# Shaping a minibinder against a DUF1488 protein

The target is a DUF1488 domain-containing protein from Burkholderiaceae. Its binding site combines a stretch of β-structure, an adjoining loop and a helical surface.

Target sequence: MSSHSLIWAAVPHNSDGVVFQVRVVHGLQRFYVSRRVLEHVFDLEPKATDARQLELFYTFLKRILARAGIKRSVAGSDTVALQATDFIVPGRSDSHSTQRSIPRTTI

The starting design is a 93-residue minibinder: PRRLEDLPGAFAFGFPDGGRIKYVAFPKTDDAEDALISVEEALSAAARAQPAYRRDYRRLLRRFRRRLRRRGPRAALRAFHRDFRRLQRRIRQ

Here is the predicted structure of the unmutated complex.
């Protein structure tokens, strides 16, 4: 259905990641992507600047919003943290679906 | 790039006061409600950082709402960006 839309994004004062607000079906929801997630999932370079964190966030914005839009807050927190595991798409793992060519070793 | 307004499809402002969010970025939008939320958030952050200018920020919001009705969200956001930057320049003096 229609993608959720980004309202604003910001780097917190401690320079650790991006906090952002999204218009979702129920209203507004805040999310957070840490510097570590940007590094692990989106290949952010070490010691990246605040501007660089936002640049990379915007580069992958469509993907980030898609995962944010389907992650329902079960804790009812004001801010939902996106983890690296939130970017694993079911049925679309990093390996291709045709990978069965390597036999398992049996001892 | 060092400046957040160089990001494609966005414009941004910095608020250098300690303990506050340093950068706020807004995507371009064709949605009037989203544009208003973005502007209200920016002005709320600015008014908290610079309370002496709260009346000026309220005036910017009134001008933005008027332009939003008359010219739509993209034109209104561009004008808000100019007005906000002009006010910030005066405050720094």
């Amino acid at each position: 259905m229609s993608s959720h839309s980004l309202i604003w994004a910001a780097v917190p004062h401690n320079s650790d990641g991006v906090v952002f607000q999204v218009r979702v079906v129920h209203g507004l929801q805040r999310f957070y992507v840490s510097r570590r997630v940007l590094e692990h999932v989106f290949d952010l370079e070490p010691k990246a600047t605040d501007a660089r964190q936002l640049e990379l966030f915007y580069t992958f914005l469509k993907r980030i919003l898609a995962r944010a839009g389907i992650k329902r807050s079960v804790a009812g927190s004001d801010t939902v943290a996106l983890q690296a595991t939130d970017f694993i798409v079911p049925g679309r793992s990093d390996s291709h679906s045709t990978q069965r060519s390597i036999p398992r070793t049996t001892i | 790039p060092r400046r957040l307004e160089d990001l494609p499809g966005a414009f941004a402002f910095g608020f250098p006061d300690g303990g506050r969010i340093k950068y706020v970025a807004f995507p371009k939008t064709d949605d009037a409600e989203d544009a208003l939320i973005s502007v209200e958030e920016a002005l709320s952050a600015a008014a908290r950082a610079q309370p002496a200018y709260r009346r000026d920020y309220r005036r910017l919001l009134r001008r933005f709402r008027r332009r939003l009705r008359r010219r739509g969200p993209r034109a209104a956001l561009r004008a808000f960006h100019r007005d906000f930057r002009r006010l910030q320049r005066r405050i720094r003096q």

The binder's second strand pairs with the target backbone at Ala9 and Val11. Its first helix lies against target Ile7 and Trp8, while its N-terminal loop meets the target helix around Leu54, Glu55 and Tyr58.

All structures and binding outcomes here are computed predictions, not measurements. Each step compares one substitution with the baseline, the best design up to that point.

## The second strand and its flanking contacts

Step 1 is K22R, in the binder's second strand. Taken alone, this variant is predicted to bind far more tightly than the starting design. Lys22 pairs with the backbone of target Val11, touches His13, hydrogen-bonds to Ser15 and forms a salt bridge with Asp50. Arg22 keeps only the His13 contact and a hydrogen bond to the Val11 backbone, and the binder loses some contacts elsewhere.

However, binder Arg20 now takes over the salt bridge and hydrogen-bonds to the backbone of target Pro12 and His13. The benefit probably comes from this rearrangement. K22R joins the baseline.

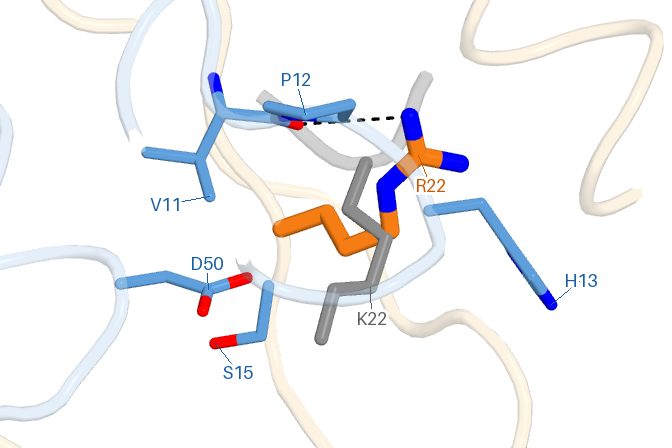
K22R near target Val11, Pro12, His13, Ser15 and Asp50, with the old side chain gray, the new one orange and target residues blue. Only one of the repeated predictions is pictured each time, with dashes for its possible hydrogen bonds; the discussion ignores those that don't recur across predictions.

Step 2 places I37N in the binder's first helix. As a result, much predicted affinity is lost. Ile37 rests against target Ile7 and Leu28, whereas asparagine reaches only Ile7, and the salt bridge from binder Glu33 to target Arg23 also disappears. A polar amide seems a poor partner for this hydrophobic patch. Ile37 stays.

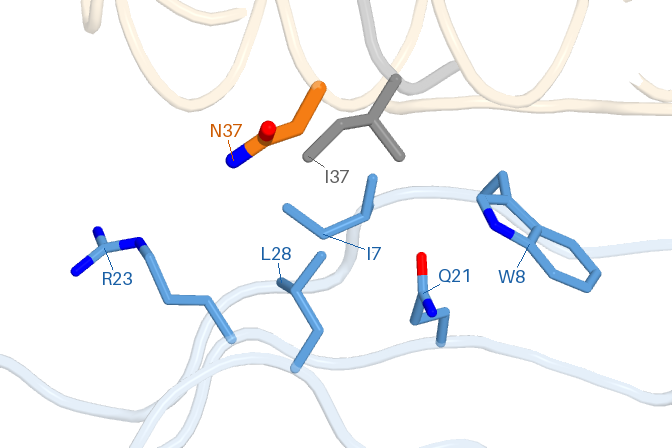
I37N with target Ile7, Trp8, Gln21, Arg23 and Leu28.

Step 3, R20V in the second strand, gives far worse computed binding than the baseline. Valine touches target His13, but its short hydrocarbon side chain can replace neither arginine's hydrogen bonds to the target loop nor its salt bridge with Asp50. These losses likely explain the drop, and Arg20 is retained.

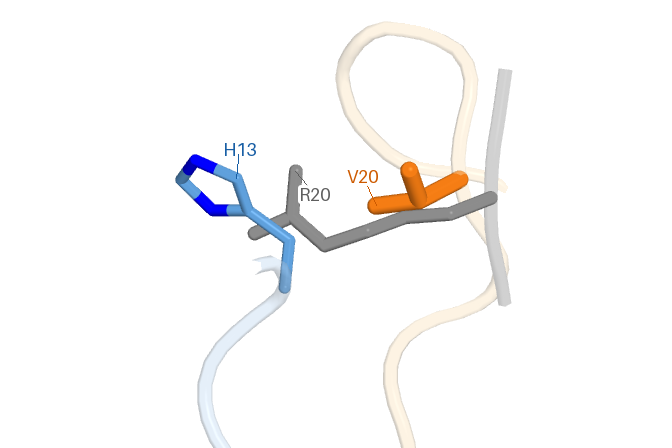
R20V beside target His13, with the old binder laid onto the new pose.

Step 4 tries R20E. Bearing this substitution, the binder is expected to bind far less strongly. Glutamate gives up arginine's interactions and finds no lasting target contact. A polar side chain is apparently not enough, and the negative charge may be repelled by target Asp50. The baseline stands.

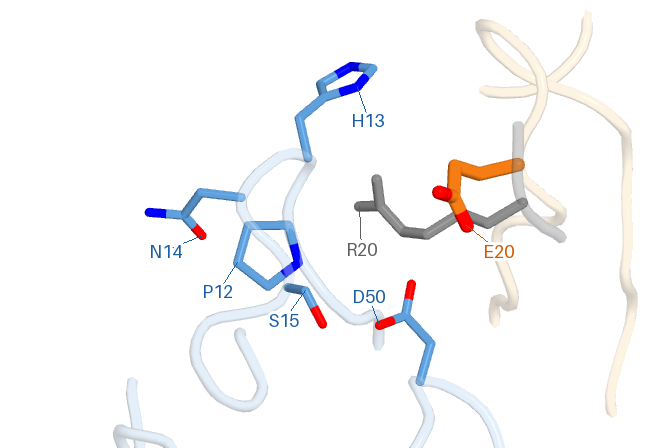
R20E with the target loop from Pro12 to Ser15 and target Asp50.

Step 5 introduces L7M into the N-terminal loop. After this change, the binder shows about the same modelled affinity as the baseline. Leucine contacts target Glu55 and Tyr58, while methionine keeps only Tyr58. Another flexible hydrophobic side chain appears adequate here, but Leu7 remains.

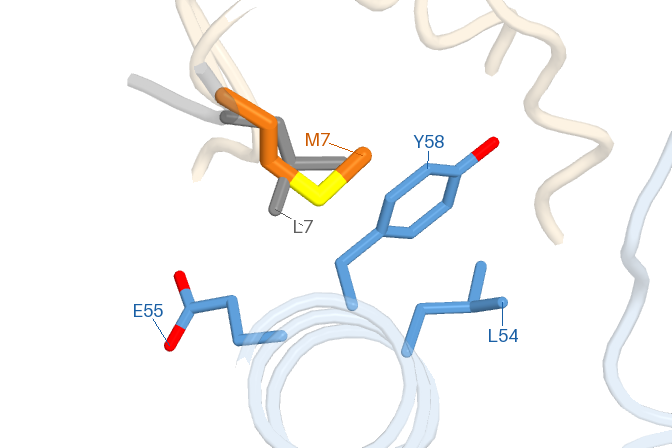
L7M beside target Leu54, Glu55 and Tyr58.

Step 6 returns to the second strand with R20Y, which on its own is predicted to bind far less tightly than the baseline. Tyrosine lies against target His13 and makes a backbone hydrogen bond with it, but the Pro12 bond and Asp50 salt bridge are gone. Binder Arg22 also loses its bond to target Val11. New contacts from binder Leu7 and Tyr23 do not seem to compensate, so Arg20 stays.

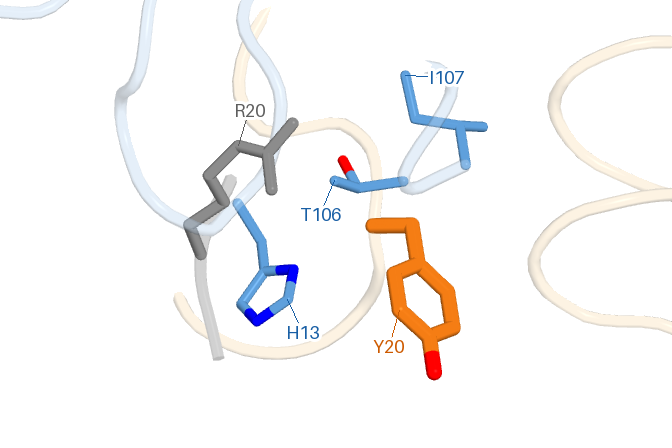
R20Y with target His13, Thr106 and Ile107, the old binder superimposed on the new pose.

## The surface around target Ile7 and Trp8

Step 7 makes F26W in the second strand, and predicted affinity falls sharply as a result. Phe26 leans on target Trp8, but the tryptophan variant cannot be placed reliably on the target. The larger ring may crowd the interface, although there are no dependable contacts to confirm this. The substitution is dropped.

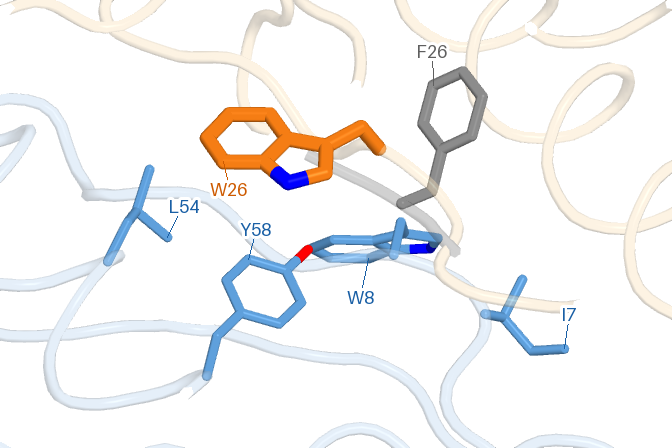
F26W with target Ile7, Trp8, Leu54 and Tyr58.

Step 8, S38A in the first helix, gives better computed binding than the baseline. Serine hydrogen-bonds to the backbone of target Ile7, whereas alanine simply nestles against that residue. Burying a hydroxyl means stripping away its water, a cost that a hydrogen bond does not always repay. A small nonpolar group may therefore suit this spot better. S38A is carried forward.

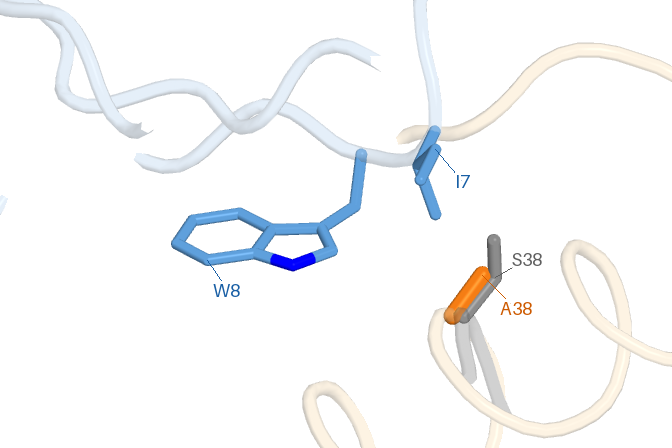
S38A beside target Ile7 and Trp8.

Step 9 tests F26I. With isoleucine here, the binder is expected to bind more strongly. The contact with target Trp8 is lost, and Ile26 only grazes target Ile7, so local packing does not explain the gain.

Elsewhere, binder Tyr23 gains backbone pairing with target Val11 and contact with Asp50, and binder Leu7 reaches target Leu54, although binder Ile37 leaves target Leu28. Isoleucine is β-branched and favors strand conformations, which may help seat the whole strand. F26I enters the baseline.

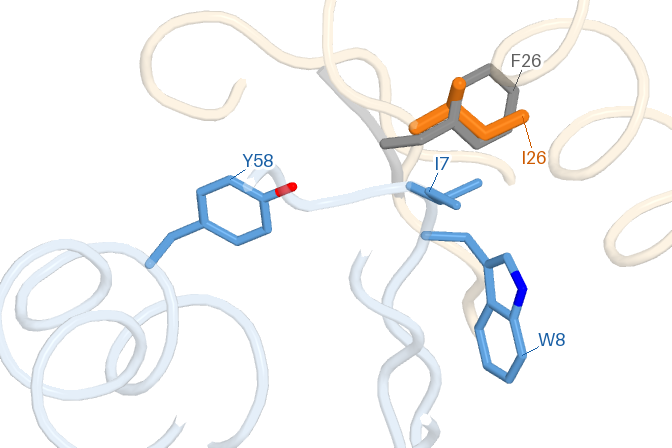
F26I with target Ile7, Trp8 and Tyr58.

Step 10 brings E41M to the first helix, after which modelled affinity is roughly level with the baseline. Both side chains lie against target Trp8, but only glutamate forms a salt bridge with target Arg30. Either that bridge contributes little or methionine's nonpolar packing offsets its loss. Glu41 is kept.

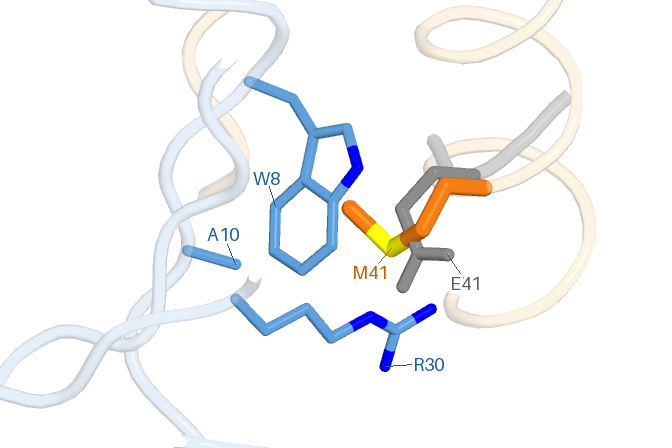
E41M with target Trp8, Ala10 and Arg30.

Step 11 is A38E, in the same helix. Taken alone, it is predicted to make binding far weaker. Ala38 sits against target Ile7 and Trp8, while the glutamate variant has no trustworthy bound arrangement. A longer, charged side chain plausibly fits badly where a methyl group lies close to hydrophobic residues. Ala38 stays.

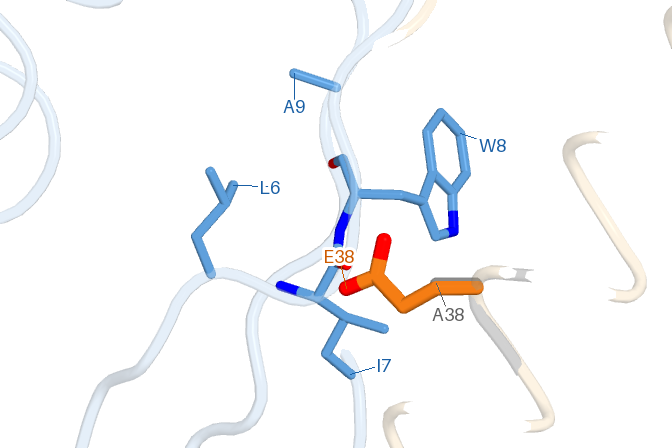
A38E near target Leu6, Ile7, Trp8 and Ala9, with the variant laid onto the earlier design's pose.

## Along the target helix and loop

Step 12 puts A25L in the second strand, and predicted affinity is essentially neither gained nor lost. Backbone pairing with target Ala9 persists, as does contact with Tyr58, while the side chain trades target Leu54 for Ala9. Nearby, binder Leu7 loses target Leu54 and Glu55, and the backbone of binder Leu4 gains a hydrogen bond to Glu55. These shifts may cancel out. Ala25 remains.

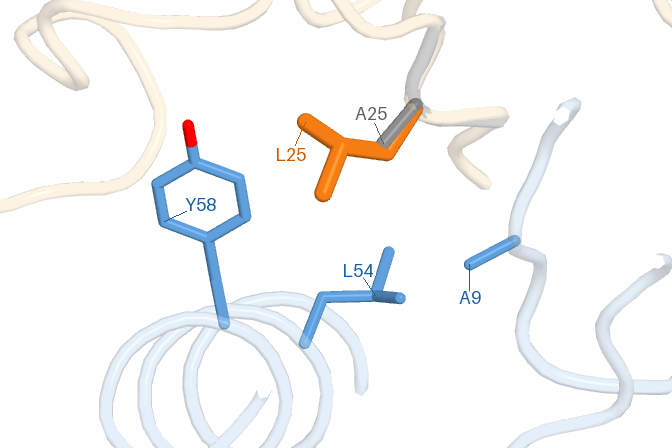
A25L with target Ala9, Leu54 and Tyr58.

Step 13, I21R in the same strand, is about equivalent to the baseline in computed binding. Both residues merely brush target Asp50, and arginine forms no salt bridge. Neighboring side chains in a strand point in opposite directions, so position 21 is probably poorly placed to imitate binder Arg20. Ile21 is retained.

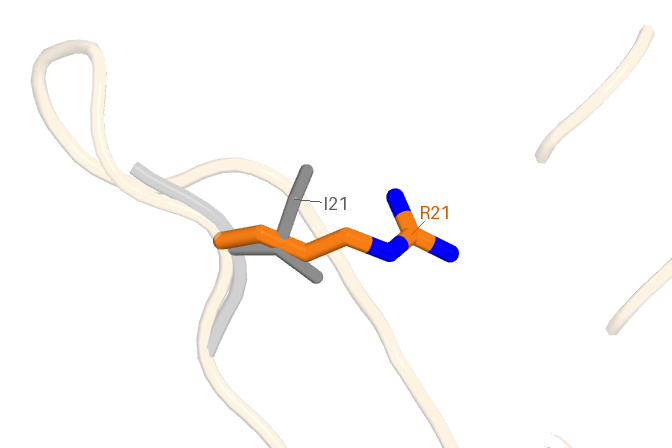
I21R, with no target residue close enough to be drawn.

Step 14 tries A25V. Bearing valine, the binder is expected to bind with much the same strength. Like alanine, it pairs with the backbone of target Ala9 and touches Leu54 and Tyr58, while the binder's N-terminal contacts shift as they do with A25L. The backbone bond may matter more here than side-chain size. The baseline keeps alanine.

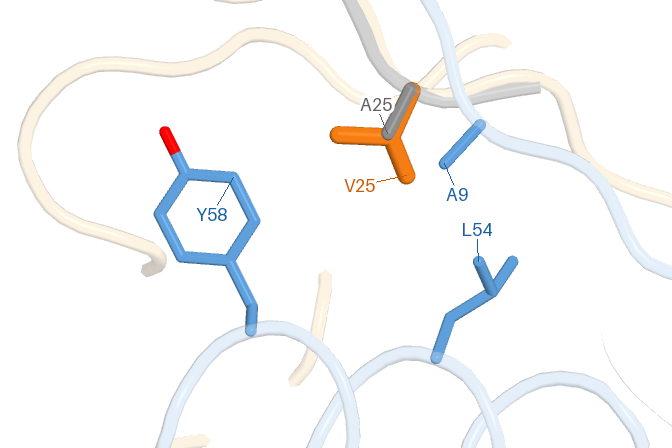
A25V beside target Ala9, Leu54 and Tyr58.

Step 15 makes R2K in the N-terminal loop, leaving modelled affinity about on a par with the baseline. Arg2 forms a salt bridge with target Glu55, whereas lysine has no persistent partner. An ion pair near a chain end may be too mobile and well solvated to add much. Arg2 stays.

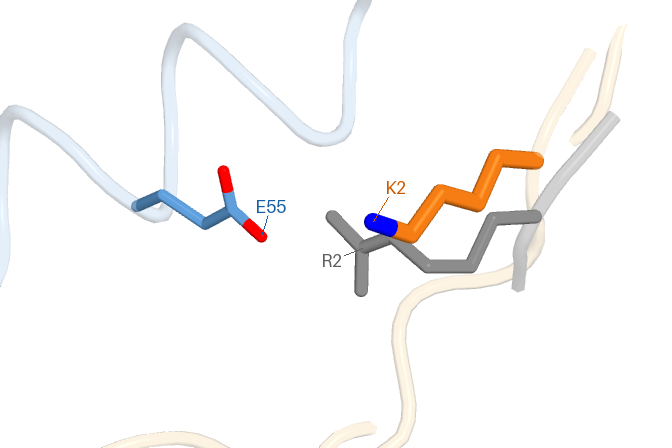
R2K beside target Glu55.

Step 16 is L4M, in the same loop. By itself, this variant is predicted to bind about as tightly as the baseline. Methionine preserves leucine's contacts with target Ala51 and Leu54 but loses Glu55, and binder Leu7 and Tyr23 also shed contacts. Covering the nonpolar part of the target helix may be sufficient. Leu4 is kept.

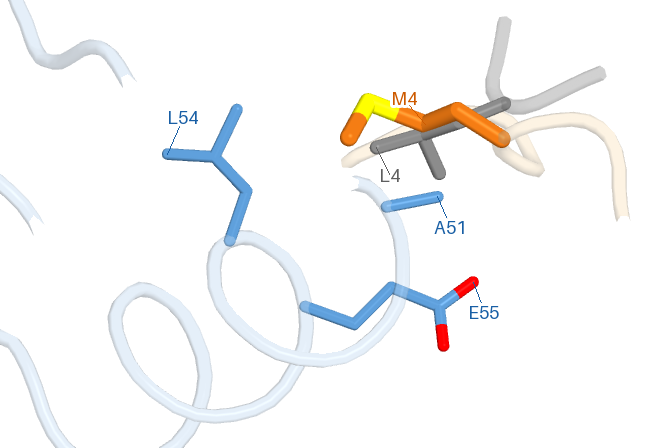
L4M with target Ala51, Leu54 and Glu55.

Step 17 places D17S in the binder's first strand, resulting in no clear gain or loss of predicted affinity. Aspartate hydrogen-bonds to target His13, while serine makes no sustained target contact. That bond appears dispensable, and the baseline retains Asp17.

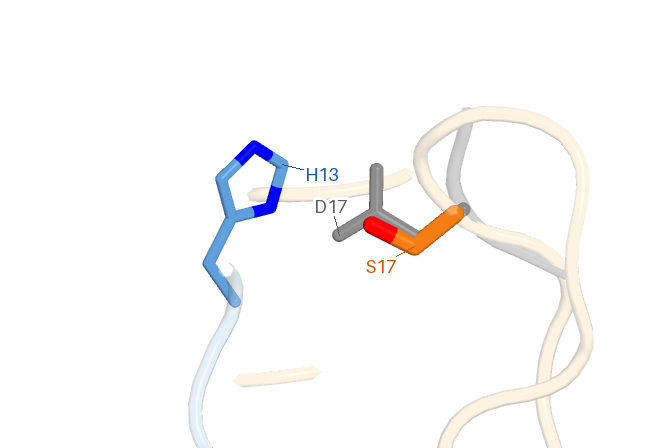
D17S beside target His13.

## The whole interface

The best design carries K22R, S38A and F26I, and is predicted to bind far better than the start, with a confidently modelled interface.

Final sequence: PRRLEDLPGAFAFGFPDGGRIRYVAIPKTDDAEDALIAVEEALSAAARAQPAYRRDYRRLLRRFRRRLRRRGPRAALRAFHRDFRRLQRRIRQ

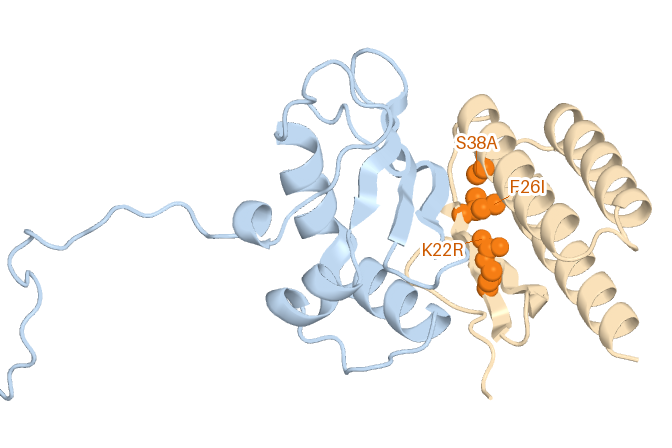
The final complex, with the target pale blue, the binder pale orange and the side chains that differ from the start as orange spheres.

The predictions favor a binder whose second strand pairs with target Val11 and Ala9 through positions 23 and 25. They favor arginine at both 20 and 22, with Arg20 linking the target loop backbone to Asp50. Around target Ile7 and Trp8, they prefer nonpolar side chains of suitable size: isoleucine at binder positions 26 and 37, and alanine at 38. The substitutions tried at binder positions 2, 4, 7, 17, 21, 25 and 41 make little predicted difference, though only nonpolar residues are tested at 4, 7 and 25.

The binder residues to avoid, according to the predictions, are valine, glutamate or tyrosine at 20, bulky tryptophan at 26, polar asparagine at 37 and charged glutamate at 38.